The surface this binder covers is made mostly of loops, with a little strand, and mixes charged and polar side chains with a few hydrophobic ones. It belongs to a dinitrogenase iron-molybdenum cofactor biosynthesis protein from Heliorestis, and the binder is a helical miniprotein of 89 residues.

Target sequence: MIRVAVASSDGKVVNQHFGRAKQFLIFEIVEDHFQFLEIRYTSPACTGQDHREGQMSQTIEMLADCRAVFVSQIGPGASEKLLAKGIVPYRIANFIEEAIKEWMVIEGLSFD

Starting binder: GEEEESEEEQELLYDVFLDAMAPYFDIMEEAGIDLRKYVDILNKANKAYDEGKFTRKRLREIFQEVLPDHPEFADKMYNEIVKEVEKEQ

Predicted structure:
Amino acid sequence: MIRVAVASSDGKVVNQHFGRAKQFLIFEIVEDHFQFLEIRYTSPACTGQDHREGQMSQTIEMLADCRAVFVSQIGPGASEKLLAKGIVPYRIANFIEEAIKEWMVIEGLSFD
Amino acid sequence: GEEEESEEEQELLYDVFLDAMAPYFDIMEEAGIDLRKYVDILNKANKAYDEGKFTRKRLREIFQEVLPDHPEFADKMYNEIVKEVEKEQ
């Protein structure tokens, strides 16, 4: 089962920075289509102590079952940590449907 | 020069910009504005941010470039963002 994550505030556009996104929309690739699975919410921090590293690590772990994450912007530190976990970050600002469709073509996951 | 903003100032402006843009998808749709312009604004802002040139001046230019037929709307969006940035400082 192939899953991708999308940083979106409105459910329409990839419009959020990875490090500041409050939610990620999860889609599953099913044959030559994709479908919405669920929304996963980032935790702003339970105590507010080591926000930066703790929040990033929790977010990356939350997406561990995803093959890719689509974001409008991402810093190099987060990008490196995602890649180390086998999650490929894609910087793109577009409609969600268009972003996923383009990605599926590139990855050979769409049928003619 | 005097128009250069620090990395911290650009980061704040970018964060406020993204938060402000969140409801504007629906607002622009209700106003009958082509929603590809919403995407265009995001792409231009991201490019400016990547280049270290995401300043208030550049942000105003982006709104004007993408929304030439809606100048009062563009000015309103810009002014709301700047006002919010000034509250955070």

All structures and changes in binding described here are computed, not measured. Each trial modifies the working design, meaning the best one so far, and is compared with it. Residues belong to the binder unless marked as the target's.

Trial 1, A22G/R36K/N43A, is predicted to be harmful. A22 in helix 1 and R36 in helix 2 only graze the target, and their replacements make no lasting contact. N43, also in helix 2, hydrogen-bonds to the backbone of target A93, which an alanine side chain cannot do. That lost bond is a plausible cause, though the three substitutions cannot be separated. None is kept.

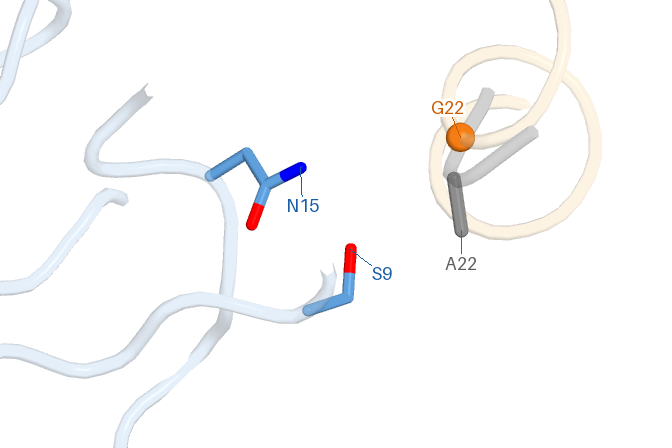
A22G near target S9 and N15, with the old side chain in gray, the new one in orange and target residues in blue. Throughout, dashed lines are the polar contacts of just the one model drawn; the text goes by what most predictions agree on, which may be fewer bonds.

Trial 2, D15F, is predicted to boost binding. The aspartate in helix 1 forms a salt bridge with target R20. Phenylalanine gives that up but still lies against the arginine and also reaches target H17. Aromatic rings pair well with both side chains, so the broader contact probably outweighs the charge pair. D15F joins the working design.

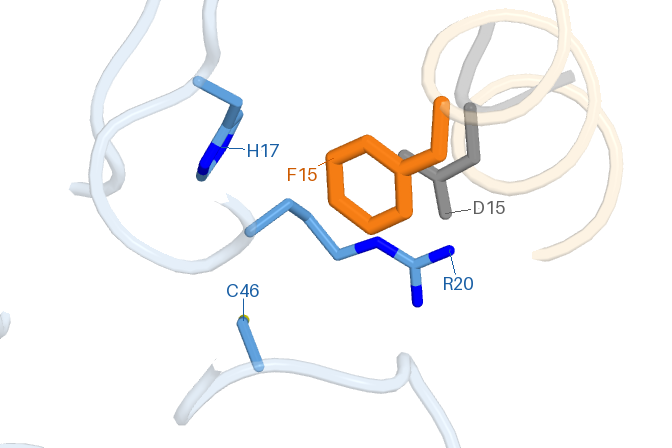
D15F with target H17, R20 and C46.

In trial 3, R36M/L42M/D50T, the predicted effect is strongly negative. All three sit in helix 2. Beforehand, R36 brushes target F95, L42 rests on target N15 and A93, and D50 has a hydrogen bond to target Q73 and a salt bridge to target R91. Threonine cannot supply that charge, but the variant cannot be placed reliably on the target, so there are no new contacts to interpret. The set is dropped.

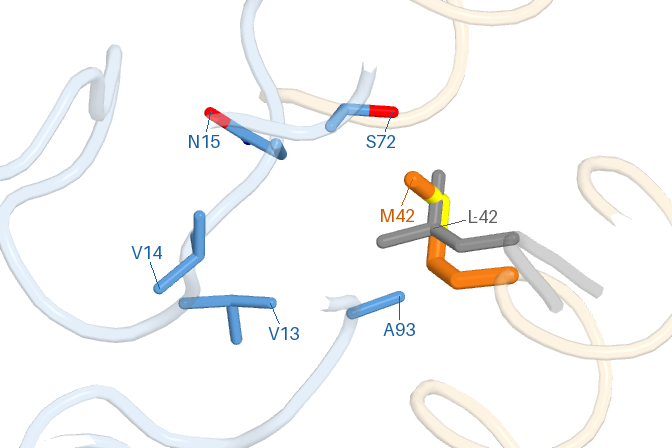
L42M with target V13, V14, N15, S72 and A93.

Trial 4, Y49Q, is predicted to be neutral. The tyrosine in helix 2 leans on target Q73, while glutamine hardly reaches it. This contact appears to contribute little, and with nothing gained, Y49 stays.

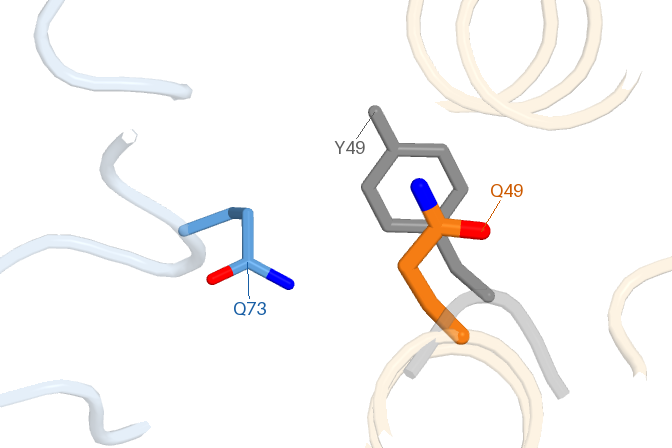
Y49Q beside target Q73.

Trial 5, Y14M, is predicted to be highly beneficial. Y14 in helix 1 hydrogen-bonds to target S72 and sits against target Q73. Methionine retains only the Q73 contact, and D50 loses its hydrogen bond to that residue, but L18 now settles against target S72. A slimmer, more flexible side chain may let helix 1 seat better, even at the expense of hydrogen bonds. Y14M is carried forward.

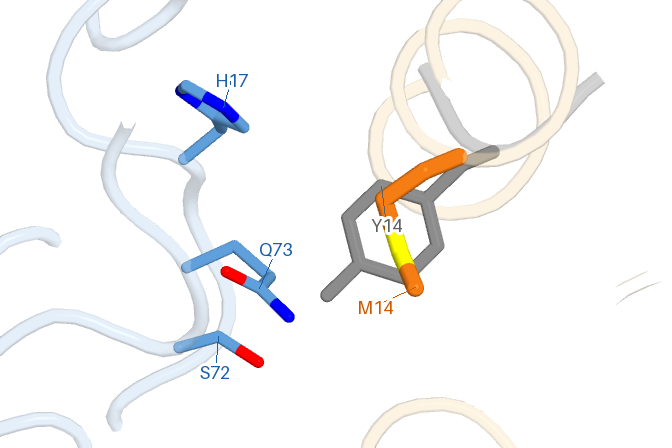
Y14M with target H17, S72 and Q73.

Trial 6, L18T, is predicted to diminish binding sharply. From helix 1, leucine spans target H17, S72 and Q73, whereas the shorter, more polar threonine meets only target Q16. In this working design, leucine's reach seems necessary to hold that patch, and it is retained.

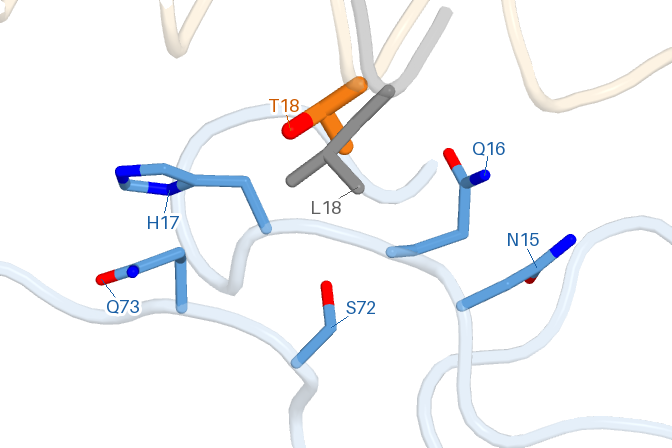
L18T with target N15, Q16, H17, S72 and Q73.

Trial 7, F25K, is predicted to be very harmful. The ring of F25, in helix 1, covers target K12, V13 and F95. Lysine lies along target D10 and K12 instead, leaving the hydrophobic pair behind. A nearby acid evidently does not make up for the lost nonpolar contact, so F25 remains.

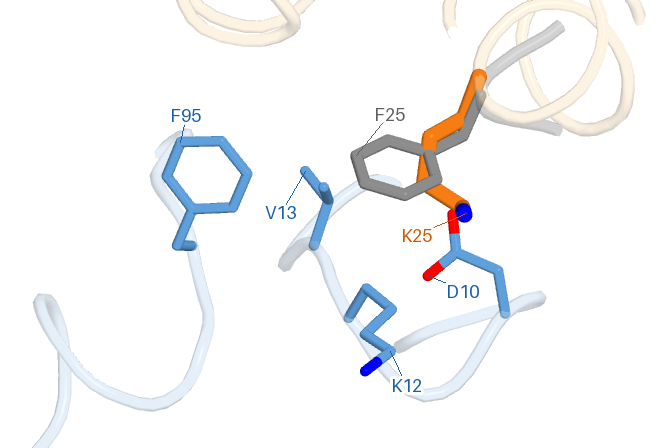
F25K with target D10, K12, V13 and F95.

For trial 8, L18V, the predicted effect is strongly negative. Like threonine, valine trades target H17, S72 and Q73 for target Q16, and a new contact between N46 and target Q73 does not rescue it. Since valine is nonpolar, the shared problem is more likely a short, beta-branched shape than polarity. Leucine stays.

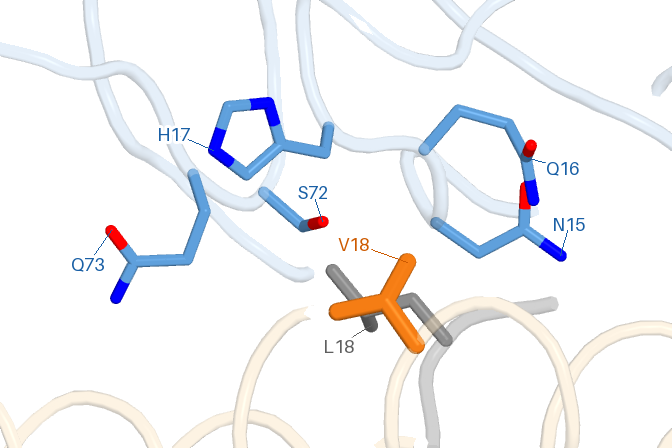
L18V with target N15, Q16, H17, S72 and Q73.

Trial 9, Y38E, is predicted to be deleterious. Glutamate preserves this helix 2 tyrosine's contact with target V13 and its hydrogen bond to target N15, but puts negative charge near target D10, which D26 now approaches too. F25 also lifts away from target K12, V13 and F95. Repulsion and lost packing probably outweigh a new salt bridge from E29 to target K12, and the substitution is discarded.

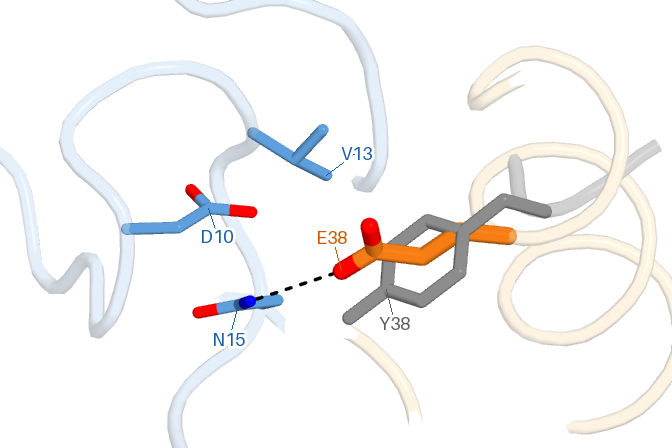
Y38E with target D10, V13 and N15.

Trial 10, F15I/L42F/N46L, is predicted to diminish binding greatly. F15 by now touches target H17, R20 and C46, of which isoleucine keeps only R20. F42 meets target N15 and A93 just as leucine does. In helix 2, N46 hydrogen-bonds to target S72, including its backbone, and the nonpolar L46 merely skims the area. Either loss could matter, and the larger ring at 42 cannot be judged separately. All three are set aside.

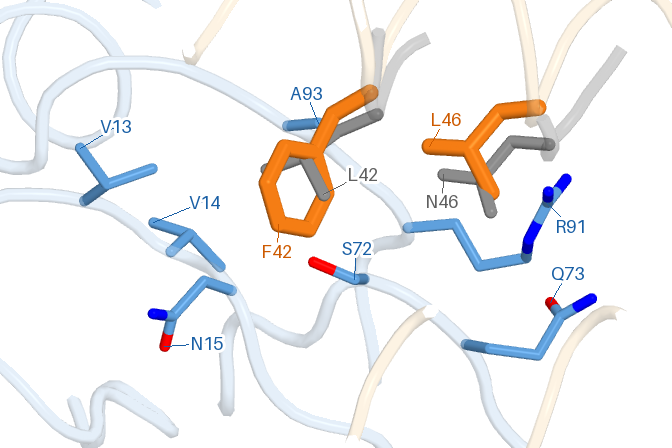
L42F and N46L with target V13, V14, N15, S72, Q73, R91 and A93.

Trial 11, Y38H, is predicted to be strongly deleterious. Histidine loses the hydrogen bond to target N15 and only brushes target V13, although E29 again pairs with target K12. The smaller ring apparently cannot do both of tyrosine's jobs, which may be why it fares worse than glutamate. Y38 is retained.

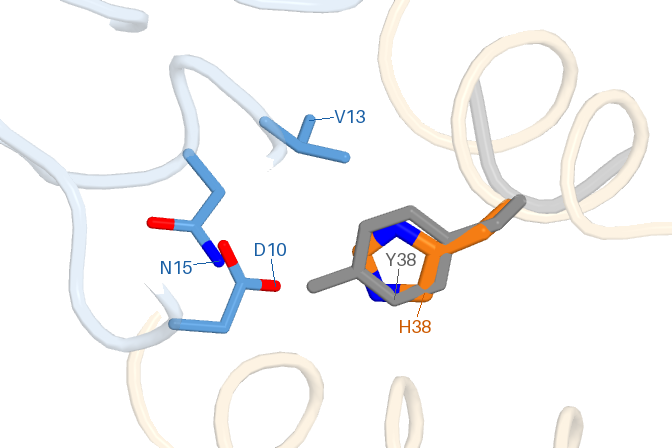
Y38H with target D10, V13 and N15.

Trial 12, V39M, is predicted to be very harmful. Both side chains at this helix 2 position contact target V13, N94 and F95. Elsewhere, L35 loses target F95 and D26 gains a salt bridge to target K12. The longer methionine may crowd the site, but the contacts do not clearly explain so large a drop. Valine stays.

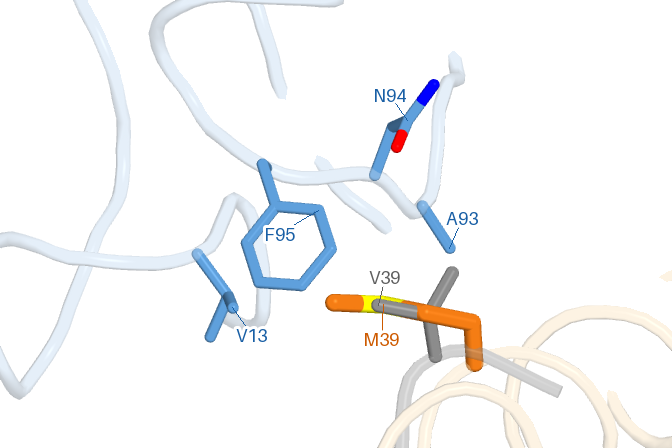
V39M with target V13, A93, N94 and F95.

Trial 13, E11M, is predicted to be harmless, with no gain. E11 in helix 1 has only a glancing contact with target H51, and methionine finds no steady partner. The position looks peripheral, and the working design is unchanged.

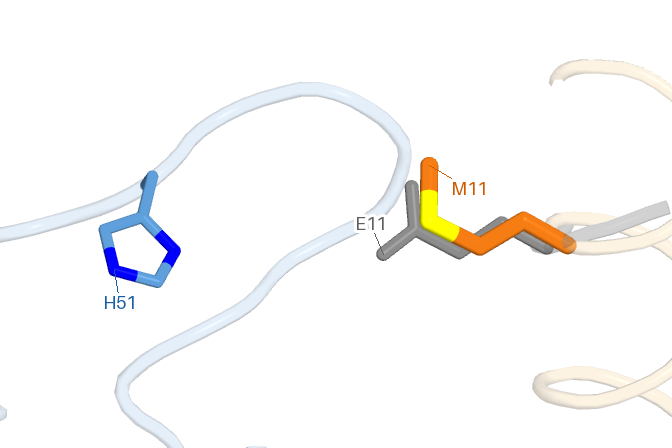
E11M near target H51.

In trial 14, N46T, the predicted effect is heavily negative. Threonine loses the hydrogen bonds to target S72 and makes only faint contact there and with target Q73, R91 and A93. R36 also slips off target F95. Being polar is seemingly not enough: asparagine's longer reach and its amide, which both donates and accepts hydrogen bonds, suit this loop. N46 is kept.

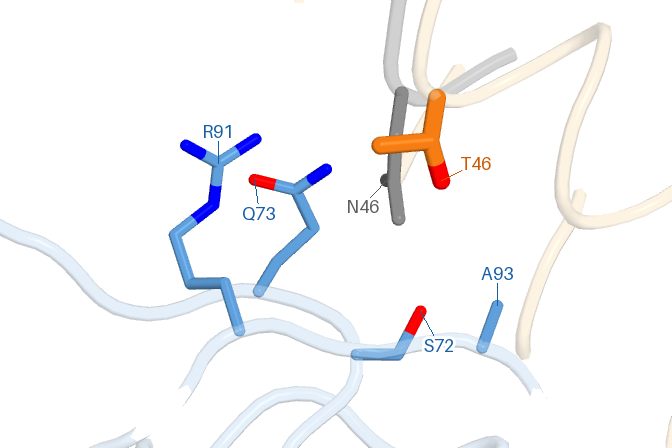
N46T with target S72, Q73, R91 and A93.

Trial 15, A22G/L35N/V85A, is predicted to be helpful. Where A22 only skirts the target, G22 makes a backbone hydrogen bond to target S9. N35 in helix 2 keeps leucine's contact with target F95, and position 85 in helix 4 has no stable contact before or after. L18 gains a backbone hydrogen bond to target Q16, and D26 and E29 form salt bridges with target K12. Removing a methyl group may let helix 1 draw closer, but A22G was also part of trial 1 and is never tested alone, so the credit goes to the set. All three enter the working design.

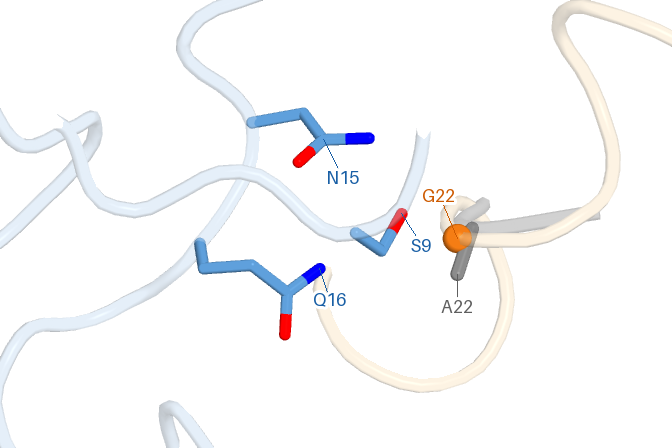
A22G with target S9, N15 and Q16.

Trial 16, V16A/L18T/E86K, is predicted to be neutral. Positions 16 in helix 1 and 86 in helix 4 stay clear of the target. T18 gives up target S72 and Q73 but this time keeps target H17, along with the backbone bond to target Q16. N46 loses a hydrogen bond to target S72, and F15 loses a contact with target G48, whose backbone now bonds to E88. The contrast with trial 6 suggests that the surrounding substitutions make leucine less critical. The set is not adopted.

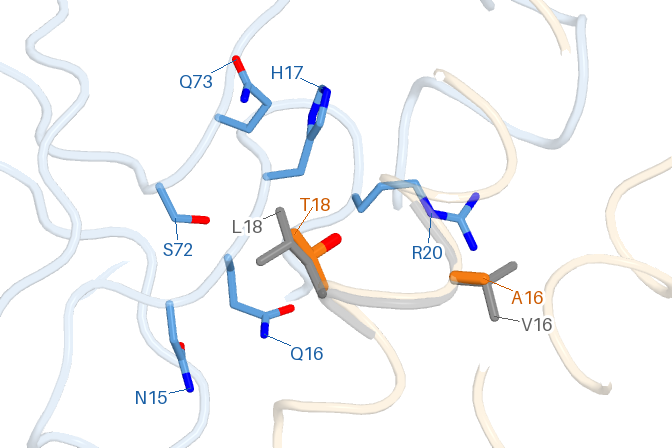
L18T and V16A with target N15, Q16, H17, R20, S72 and Q73.

Trial 17, V16A alone, is predicted to leave binding about the same. Neither side chain engages the target, and E88 again replaces F15 at target G48. That exchange therefore seems to follow from V16A and to balance out. V16 stays.

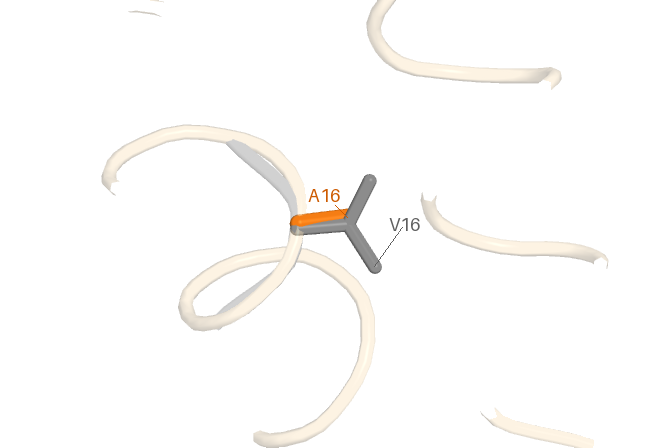
V16A, with no target residue close enough to be drawn.

The best design overall is the one from trial 15, carrying Y14M/D15F/A22G/L35N/V85A. Its interface is modelled with confidence, and it is predicted to bind far better than the starting design.

Final binder: GEEEESEEEQELLMFVFLDAMGPYFDIMEEAGIDNRKYVDILNKANKAYDEGKFTRKRLREIFQEVLPDHPEFADKMYNEIVKEAEKEQ

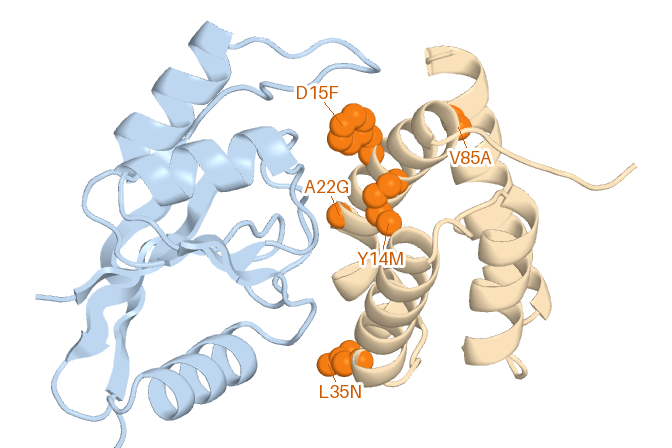
The final complex, with the target in pale blue, the binder in pale orange and side chains that differ from the start as orange spheres.

For this target, the predictions favor a binder that engages mainly through helices 1 and 2. On helix 1, they prefer flexible methionine at 14 against target Q73, an aromatic ring at 15 against target H17 and R20, and leucine at 18 reaching target H17, S72 and Q73. Glycine at 22, favored as part of a set, bonds through its backbone to target S9. The hydrophobic patch at target V13 and F95 is best served by phenylalanine at 25 and compact valine at 39, with tyrosine at 38 linking target V13 and N15.

Among polar contacts, asparagine at 46 for target S72 has the firmest support. N43 at the backbone of target A93 and D50 at target R91 look worth preserving, though each was changed only in combination. Acidic side chains face target K12 and R20 in the final model, while positions 11, 16 and 49 tolerate the replacements tried. The predictions argue against lysine at 25, histidine at 38 or an acid there near target D10, added length at 39 and threonine at 46, and against short beta-branched residues at 18 unless the surrounding design compensates.